The target is a Dopa 4,5-dioxygenase family protein from Bacteriovoracales.

Target sequence: MNITVLDYHVHLYYDENSIEFAKDLAHRCKEKFPIEIWHFHEKFVGPHPMWSVQLSVQTADFGRVFEWITLNHKHLIVFTHPNTGDDLLDHTDHAIWLGKSLDLNIDIFKKA

Starting antibody Fv, numbered sequentially along each chain: VH: QVQLVQSGAEVKKPGASVKVSCKASGYPFTLKDVSWVRQAPGQGLEWMGVIWEFGNTDYAQKLQGRVTMTTDTSTSTAYMELRSLRSDDTAVYYCARQSATSLDVWGQGTTVTVSS VL: DIQMTQSPSSLSASVGDRVTITCRASEDIYYDLSWYQQKPGKAPKLLIYAASKLATGVPSRFSGSGSGTDFTLTISSLQPEDFATYYCQQGIYLPTFGQGTKLEIK

Computed backbone of the complex, before any changes:
């Protein structure tokens, strides 16, 4: 049975003091790899318990991109997951954390 | 591919409200991350706001308090409601799919005319 | 808000000309700059994203360059169908558009 990974989402977490480092890290990553950088949120959005930005990474590039991020994220918490179309599993069983893990607001993926 | 189809033209009086719909179609997408942009006659593009995948919104400061953006995921439809209309709200209103930092798919536009 | 300033506001050129339109951001926006083409009576169409990457189906005569605060859209050999208004847009923060550049073909 094939589960298709459409791409990977790498979320850089930051606050008022670390957002400039997160911008720099994301753009240095984009200079080296063909990633997409989304909006730098300055409020909590979706399941994320901190301010965050999403980097979208193609499956073919993920190994090298994630290696680079792992070696360069310094003090940032990084939450990474595949995009399989199953939001609940992608944010639970498929979660990858750098730095430390945080409690995501996953109730938004559970429908009544 | 993804297509965005908007509701038809509207003529409104000052003080009224307008609600424009934007229906997405295209396999296998659901409608997520939608921006709204308007263009007054002879003028440039003005970003109005965005509704993100999980329902959070950001609105242009100029429109805070007068605009509401929503989605209905069961019908893949986004809505933009602008209240307390003024004559300078006369414009073509576009919905557009947000893709990272750019707007890659646009609706055909909805003309809203506000006149006494 | 980040202000985006395009130059020139309008220009006329002949078929086959090389045309250059510039866009300046009021703050560093890195590479997060998009270009759109809008023909009269139609919705805008994405041409360039991430400062230099061509959107799907866009002819190769269009190219984008720049980073930081200064960006350029170039049409290497102008065609009759390139008559349009061109807009730049930043998206690193809440989106803002340039005021537009109207390109008229002689």

All structures and binding effects described here are computed predictions, with none measured.

Trial 1 makes VH D58E/A100M. VH D58, in CDR-H2, forms a salt bridge with target K43, and VH A100, in CDR-H3, rests against target E36 and W38. The binder with both mutations is predicted to be a much weaker hit than the starting design, which remains the template, the best design so far on which each trial builds. No reliable binding mode emerges. Both side chains grow, so crowding is plausible, but neither can be singled out.

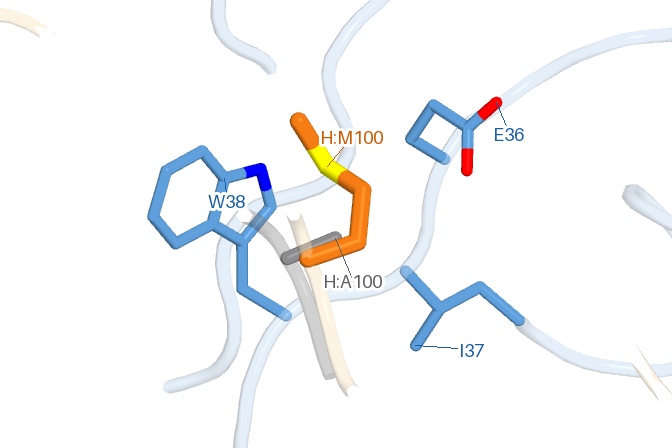
VH A100M beside target E36, I37 and W38, with the old side chain gray, the new one orange and the target's residues blue. Each close-up shows one of several predicted models, with close polar atoms joined by dashes; only those that persist from model to model count as bonds in the text.

Trial 2 pairs VH N56Y with VL D32G. VH N56, in CDR-H2, touches target V45 and hydrogen-bonds to the G46 backbone. VL D32, in CDR-L1, hydrogen-bonds to target H27 and forms a salt bridge with K30. Benchmarked against the template, the variant ranks far lower for predicted binding and is dropped. The complex cannot be modelled with confidence. Glycine has no side chain for those polar bonds, and tyrosine may be too large against the target backbone.

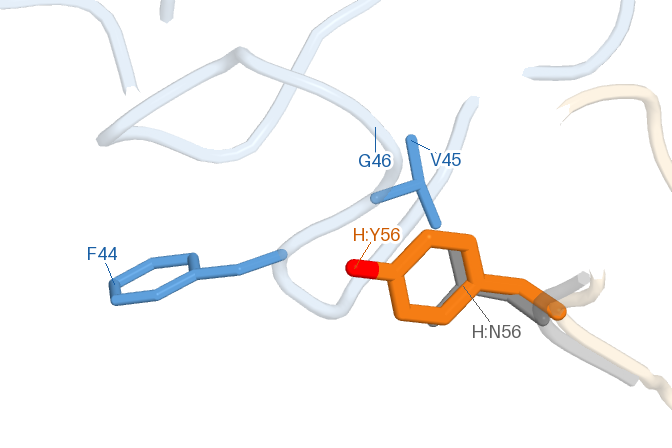
VH N56Y near target F44, V45 and G46.

Trial 3 makes VH S99K/T101V in CDR-H3. VH S99 only grazes target W38, and VH T101 grazes I37 and W38. The predicted binding verdict is an improvement, and this design becomes the template. VH K99 reaches target E36 to form a salt bridge, while V101 remains in light contact and VH N56 loses its bond to target G46. The new charge pair is a likely contributor, though the mutations are not tested separately.

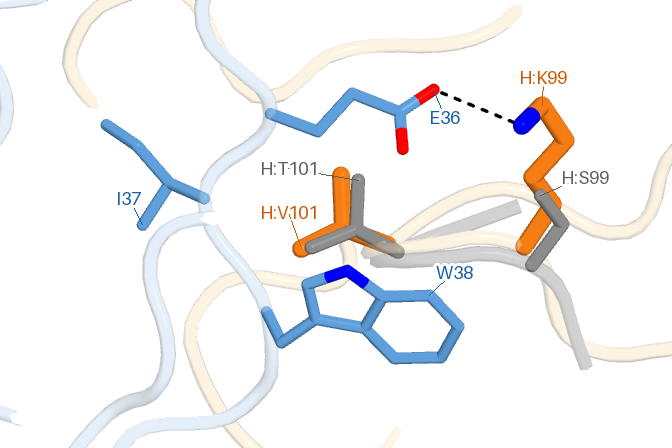
VH S99K/T101V with target E36, I37 and W38.

Trial 4 is VH N56D, at a residue that now only leans on target V45. The variant is predicted to bind much better and takes over as the template. Aspartate keeps the V45 contact and restores the hydrogen bond to the target G46 backbone. VH F54 also gains contact with target D87, and VH V101 settles against W38. A carboxylate is a strong acceptor for a backbone NH, and its charge may suit nearby target K43.

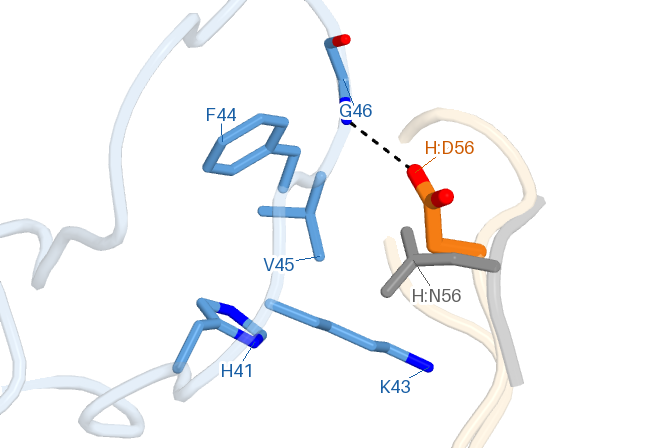
VH N56D beside target H41, K43, F44, V45 and G46.

Trial 5 is VL A50N in CDR-L2, where alanine just brushes target K30. With this mutation, affinity is expected to hold about steady, so the template is unchanged. Asparagine hydrogen-bonds to K30, but the salt bridge between VH K99 and target E36 disappears. The gain and the loss may cancel.

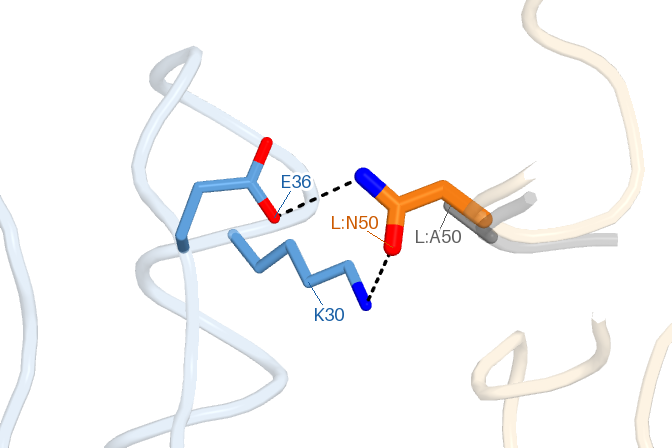
VL A50N with target K30 and E36.

Trial 6 combines VH Q98L with VL D32L/Y93Q. VH Q98, in CDR-H3, lies against target W38, VL D32 bonds to target H27 and K30, and VL Y93, in CDR-L3, touches and hydrogen-bonds to target K23. This binder is a weaker predicted hit than the template and is set aside. All three replacements make only glancing contact, and small gains elsewhere come with other losses. Leucine at VL 32 can form neither a hydrogen bond nor a salt bridge, which probably accounts for part of the decline.

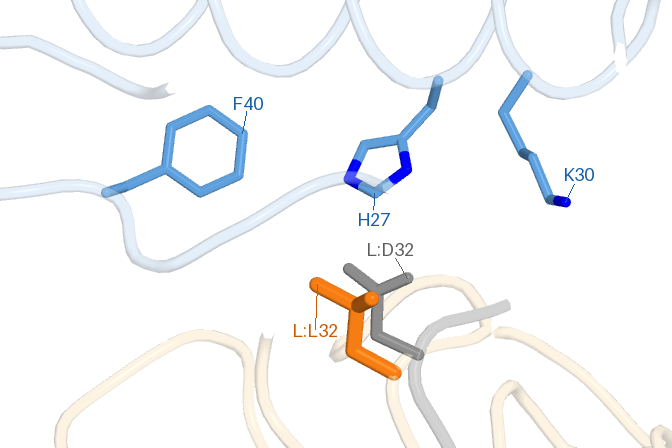
VL D32L near target H27, K30 and F40.

Trial 7 combines VH F54W/D58P with VL I92R. VH F54, in CDR-H2, nestles among target G46, P47, D87, I108 and F109. VH D58 pairs with target K43, and VL I92, in CDR-L3, contacts target F40. Against the template, the variant ranks far lower for predicted binding and is discarded. There is no trustworthy structure to inspect. Tryptophan might overfill its site, proline removes a charge and constrains the backbone, and arginine puts a charge in a nonpolar contact.

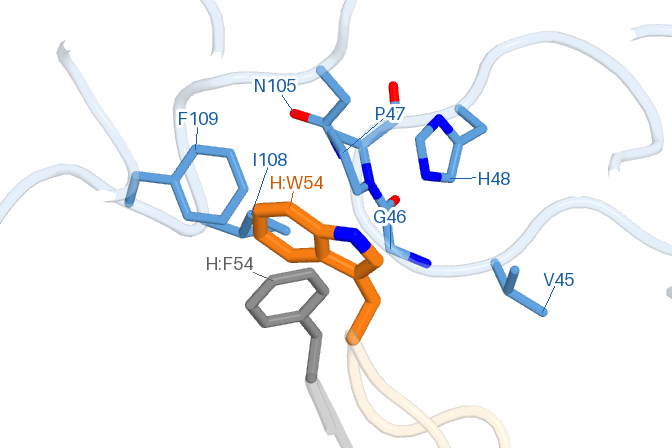
VH F54W laid onto the template's pose, among target V45, G46, P47, H48, N105, I108 and F109.

Trial 8 combines VH D56L/D58E with VL A50V. The VH aspartates bond to the target G46 backbone and to K43, respectively, while VL A50 skims target K30. The computed verdict is much worse binding, and the template stands. VH E58 still pairs with K43, and VL V50 has no stable contact. VH L56 touches target K43 and V45 but cannot make the hydrogen bond to G46. That loss is a reasonable suspect, although D58E also appears in the poorly ranked trial 1.

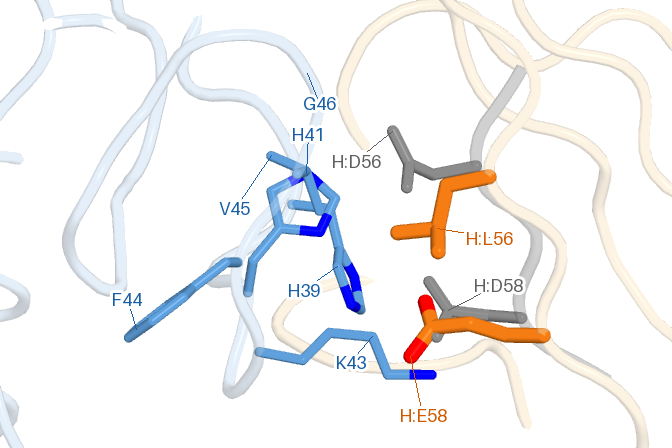
VH D56L/D58E beside target H39, H41 and K43 through G46.

Trial 9 is VH D33E in CDR-H1, where aspartate sits against target W38. The variant is predicted to bind about equally well and is not adopted. Glutamate makes the same contact, suggesting that there is room for an extra methylene but little to gain from it.

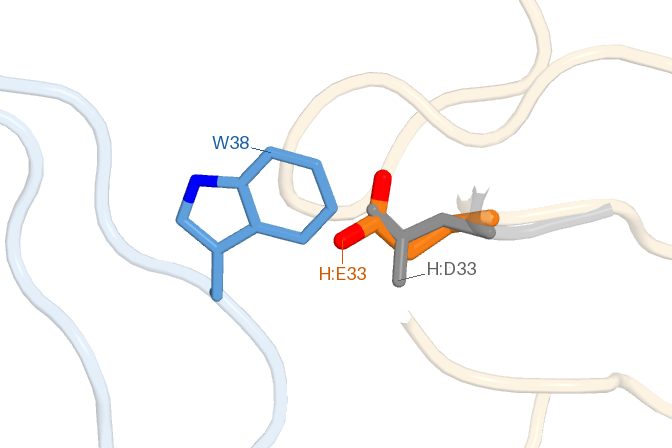
VH D33E next to target W38.

Trial 10 is VL Y31I in CDR-L1, where the tyrosine ring rests on target E31. Should the binder carry isoleucine here, its modelled affinity stays roughly level, and the template keeps tyrosine. The contact shifts to target K30. Either side chain seems able to lie along this helix, so the ring appears dispensable.

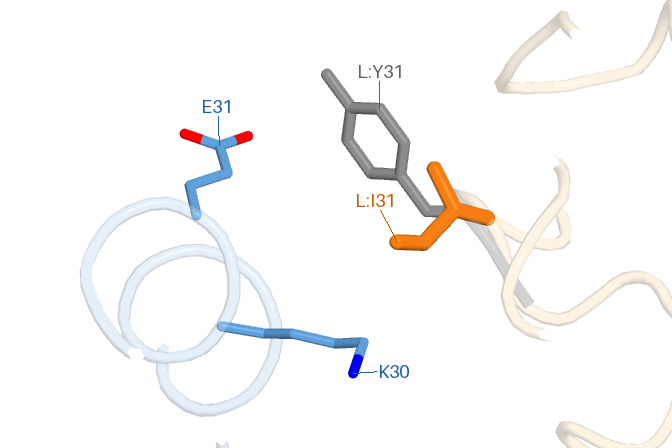
VL Y31I with target K30 and E31.

Trial 11 pairs VH D33W with VL G91T. VH D33 contacts target W38, and VL G91, in CDR-L3, is marginally in touch with target H39. The result is a weaker predicted hit, and neither mutation is kept. Both new residues meet the same partners as before, and VL I92 gains contact with target K23, but VH K99 loses its salt bridge to target E36. Added bulk may shift the loops, though the contacts do not settle the cause.

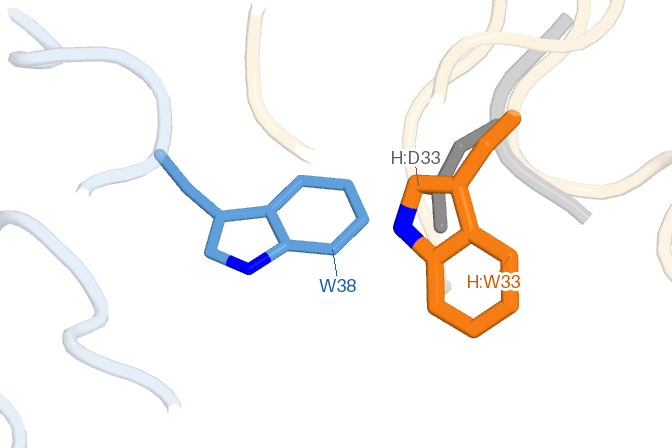
VH D33W next to target W38.

Trial 12 combines VH D33E with VL D32E/I92L. VH D33 touches target W38, VL D32 bonds to target H27 and K30, and VL I92 lies against target F40. Benchmarked against the template, this variant ranks higher for predicted binding and replaces it. Each new residue keeps its predecessor's contacts. VL Y30 gains contact with target D24, while VL Y93 loses its hydrogen bond to target K23. These conservative changes may refine the fit, but the contacts offer no clear explanation.

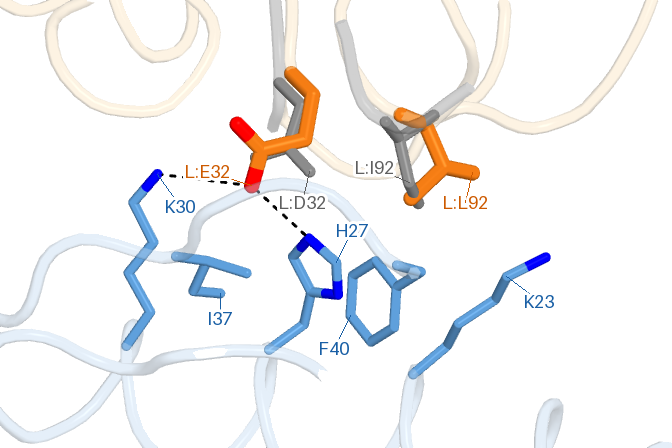
VL D32E/I92L among target K23, H27, K30, I37 and F40.

Trial 13 pairs VH D56N with VL Y30L. VH D56 engages target V45 and the G46 backbone, while VL Y30, in CDR-L1, spans target K23, D24 and H27. The verdict on predicted binding is a decline, so the template is retained. Leucine reaches only H27, which may cost some binding. Asparagine keeps both contacts, including the hydrogen bond. Read with trial 4, this suggests that aspartate's advantage lies in its charge or in the strength of that bond.

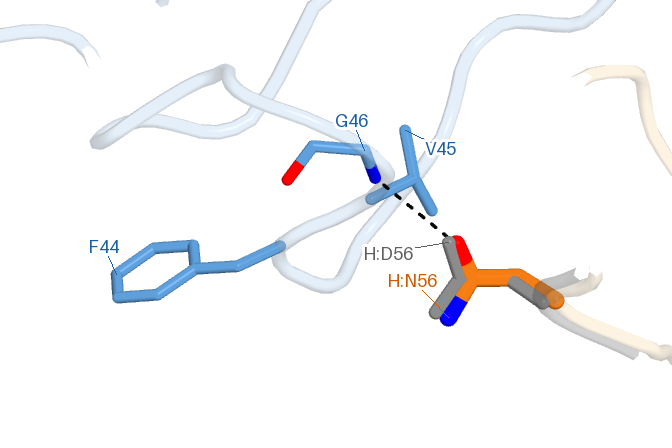
VH D56N near target F44, V45 and G46.

Trial 14 is VH E33D, reverting the residue that touches target W38. The variant is expected to bind about as well as the template, which keeps glutamate. The W38 contact persists. As in trial 9, the two acids look interchangeable, so the gain in trial 12 probably comes from one or both VL mutations.

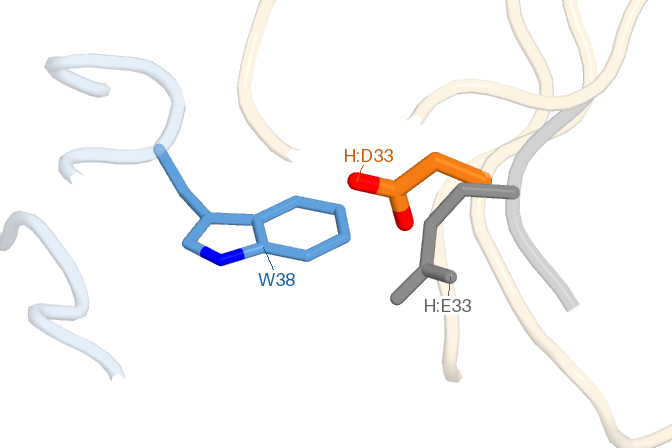
VH E33D next to target W38.

Trial 15 combines VH D58T with VL L92F/L94V. VH D58 pairs with target K43, while VL L92 and L94, in CDR-L3, contact target F40 and H39, respectively. With these mutations, predicted affinity falls sharply, and the template stays. Threonine gives up the salt bridge, phenylalanine turns to target K23 and H27, and valine has no lasting contact. VL Y30 also loses target K23 and D24, perhaps displaced by the new ring. Any of these losses could contribute.

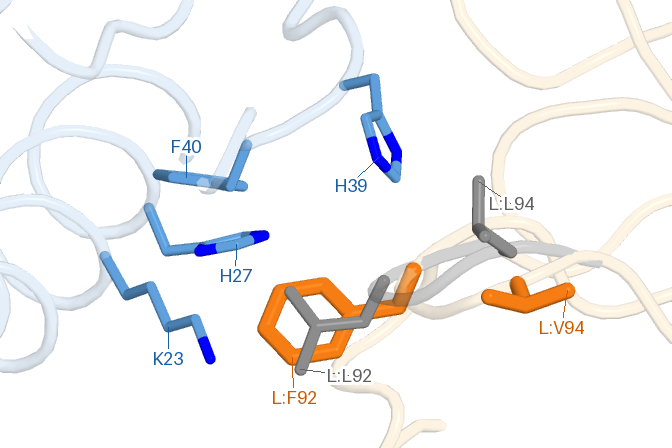
VL L92F/L94V with target K23, H27, H39 and F40.

Trial 16 is VH V101Y, at the valine resting on target W38. The binder with tyrosine is predicted to be a far weaker hit and is not carried forward. The ring loses the W38 contact and merely grazes target K30 and I37, while VL Y30 loses target D24. This single mutation suggests that the space beside W38 suits a compact side chain and that a large one disturbs the wider interface.

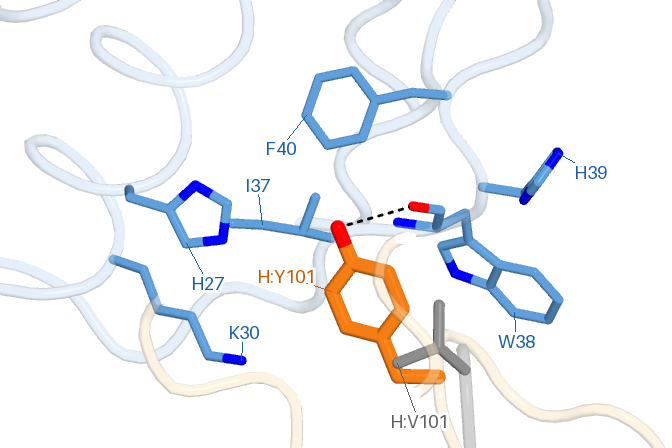
VH V101Y among target H27, K30, I37, W38, H39 and F40.

Trial 17 is VL Y30R, where tyrosine covers target K23, D24 and H27. The variant ranks about level with the template for predicted binding and is not adopted. Arginine keeps contact with K23 and H27 and forms a salt bridge with D24. An exposed charge pair competes with water, and may only make up for the lost ring.

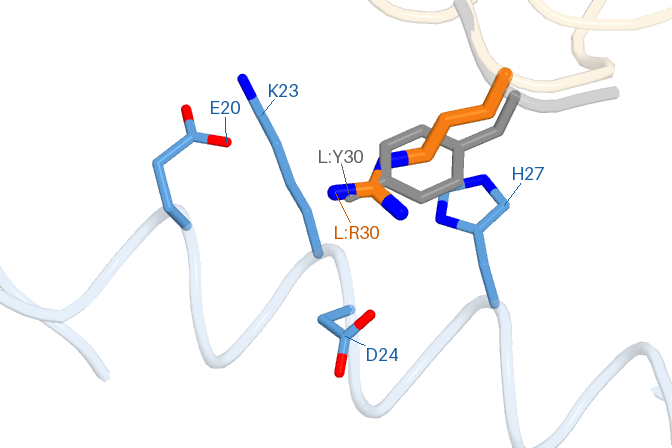
VL Y30R with target E20, K23, D24 and H27.

The best design overall comes from trial 12 and carries VH D33E/N56D/S99K/T101V and VL D32E/I92L. Its interface is modelled with confidence, and it is predicted to bind far better than the starting design.

Final sequence: VH: QVQLVQSGAEVKKPGASVKVSCKASGYPFTLKEVSWVRQAPGQGLEWMGVIWEFGDTDYAQKLQGRVTMTTDTSTSTAYMELRSLRSDDTAVYYCARQKAVSLDVWGQGTTVTVSS VL: DIQMTQSPSSLSASVGDRVTITCRASEDIYYELSWYQQKPGKAPKLLIYAASKLATGVPSRFSGSGSGTDFTLTISSLQPEDFATYYCQQGLYLPTFGQGTKLEIK

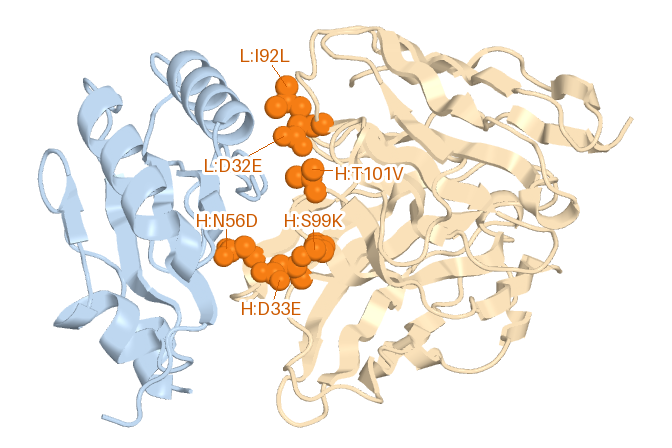
The whole final complex, with the target pale blue, the binder pale orange and the side chains that differ from the start as orange spheres.

Against this target, the predictions favor aspartate at VH 56 for the target G46 backbone, the clearest single gain, and a compact residue such as valine at VH 101 against target W38. They also favor complementary charges, though the evidence comes from combined mutations: aspartate at VH 58 for target K43, lysine at VH 99 for target E36, and an acid at VL 32 for target H27 and K30.

Around these, the best model places VH F54 against target P47, I108 and F109, VH W52 against target H39 and H41, and leucines at VL 92 and 94 against target F40 and H39. There is some freedom elsewhere: VL 30 accepts tyrosine or arginine, VL 31 tyrosine or isoleucine, and VH 33 either acid. The predictions argue against a bulky ring at VH 101 and, less directly, against removing the acids at VH 56, VH 58 and VL 32.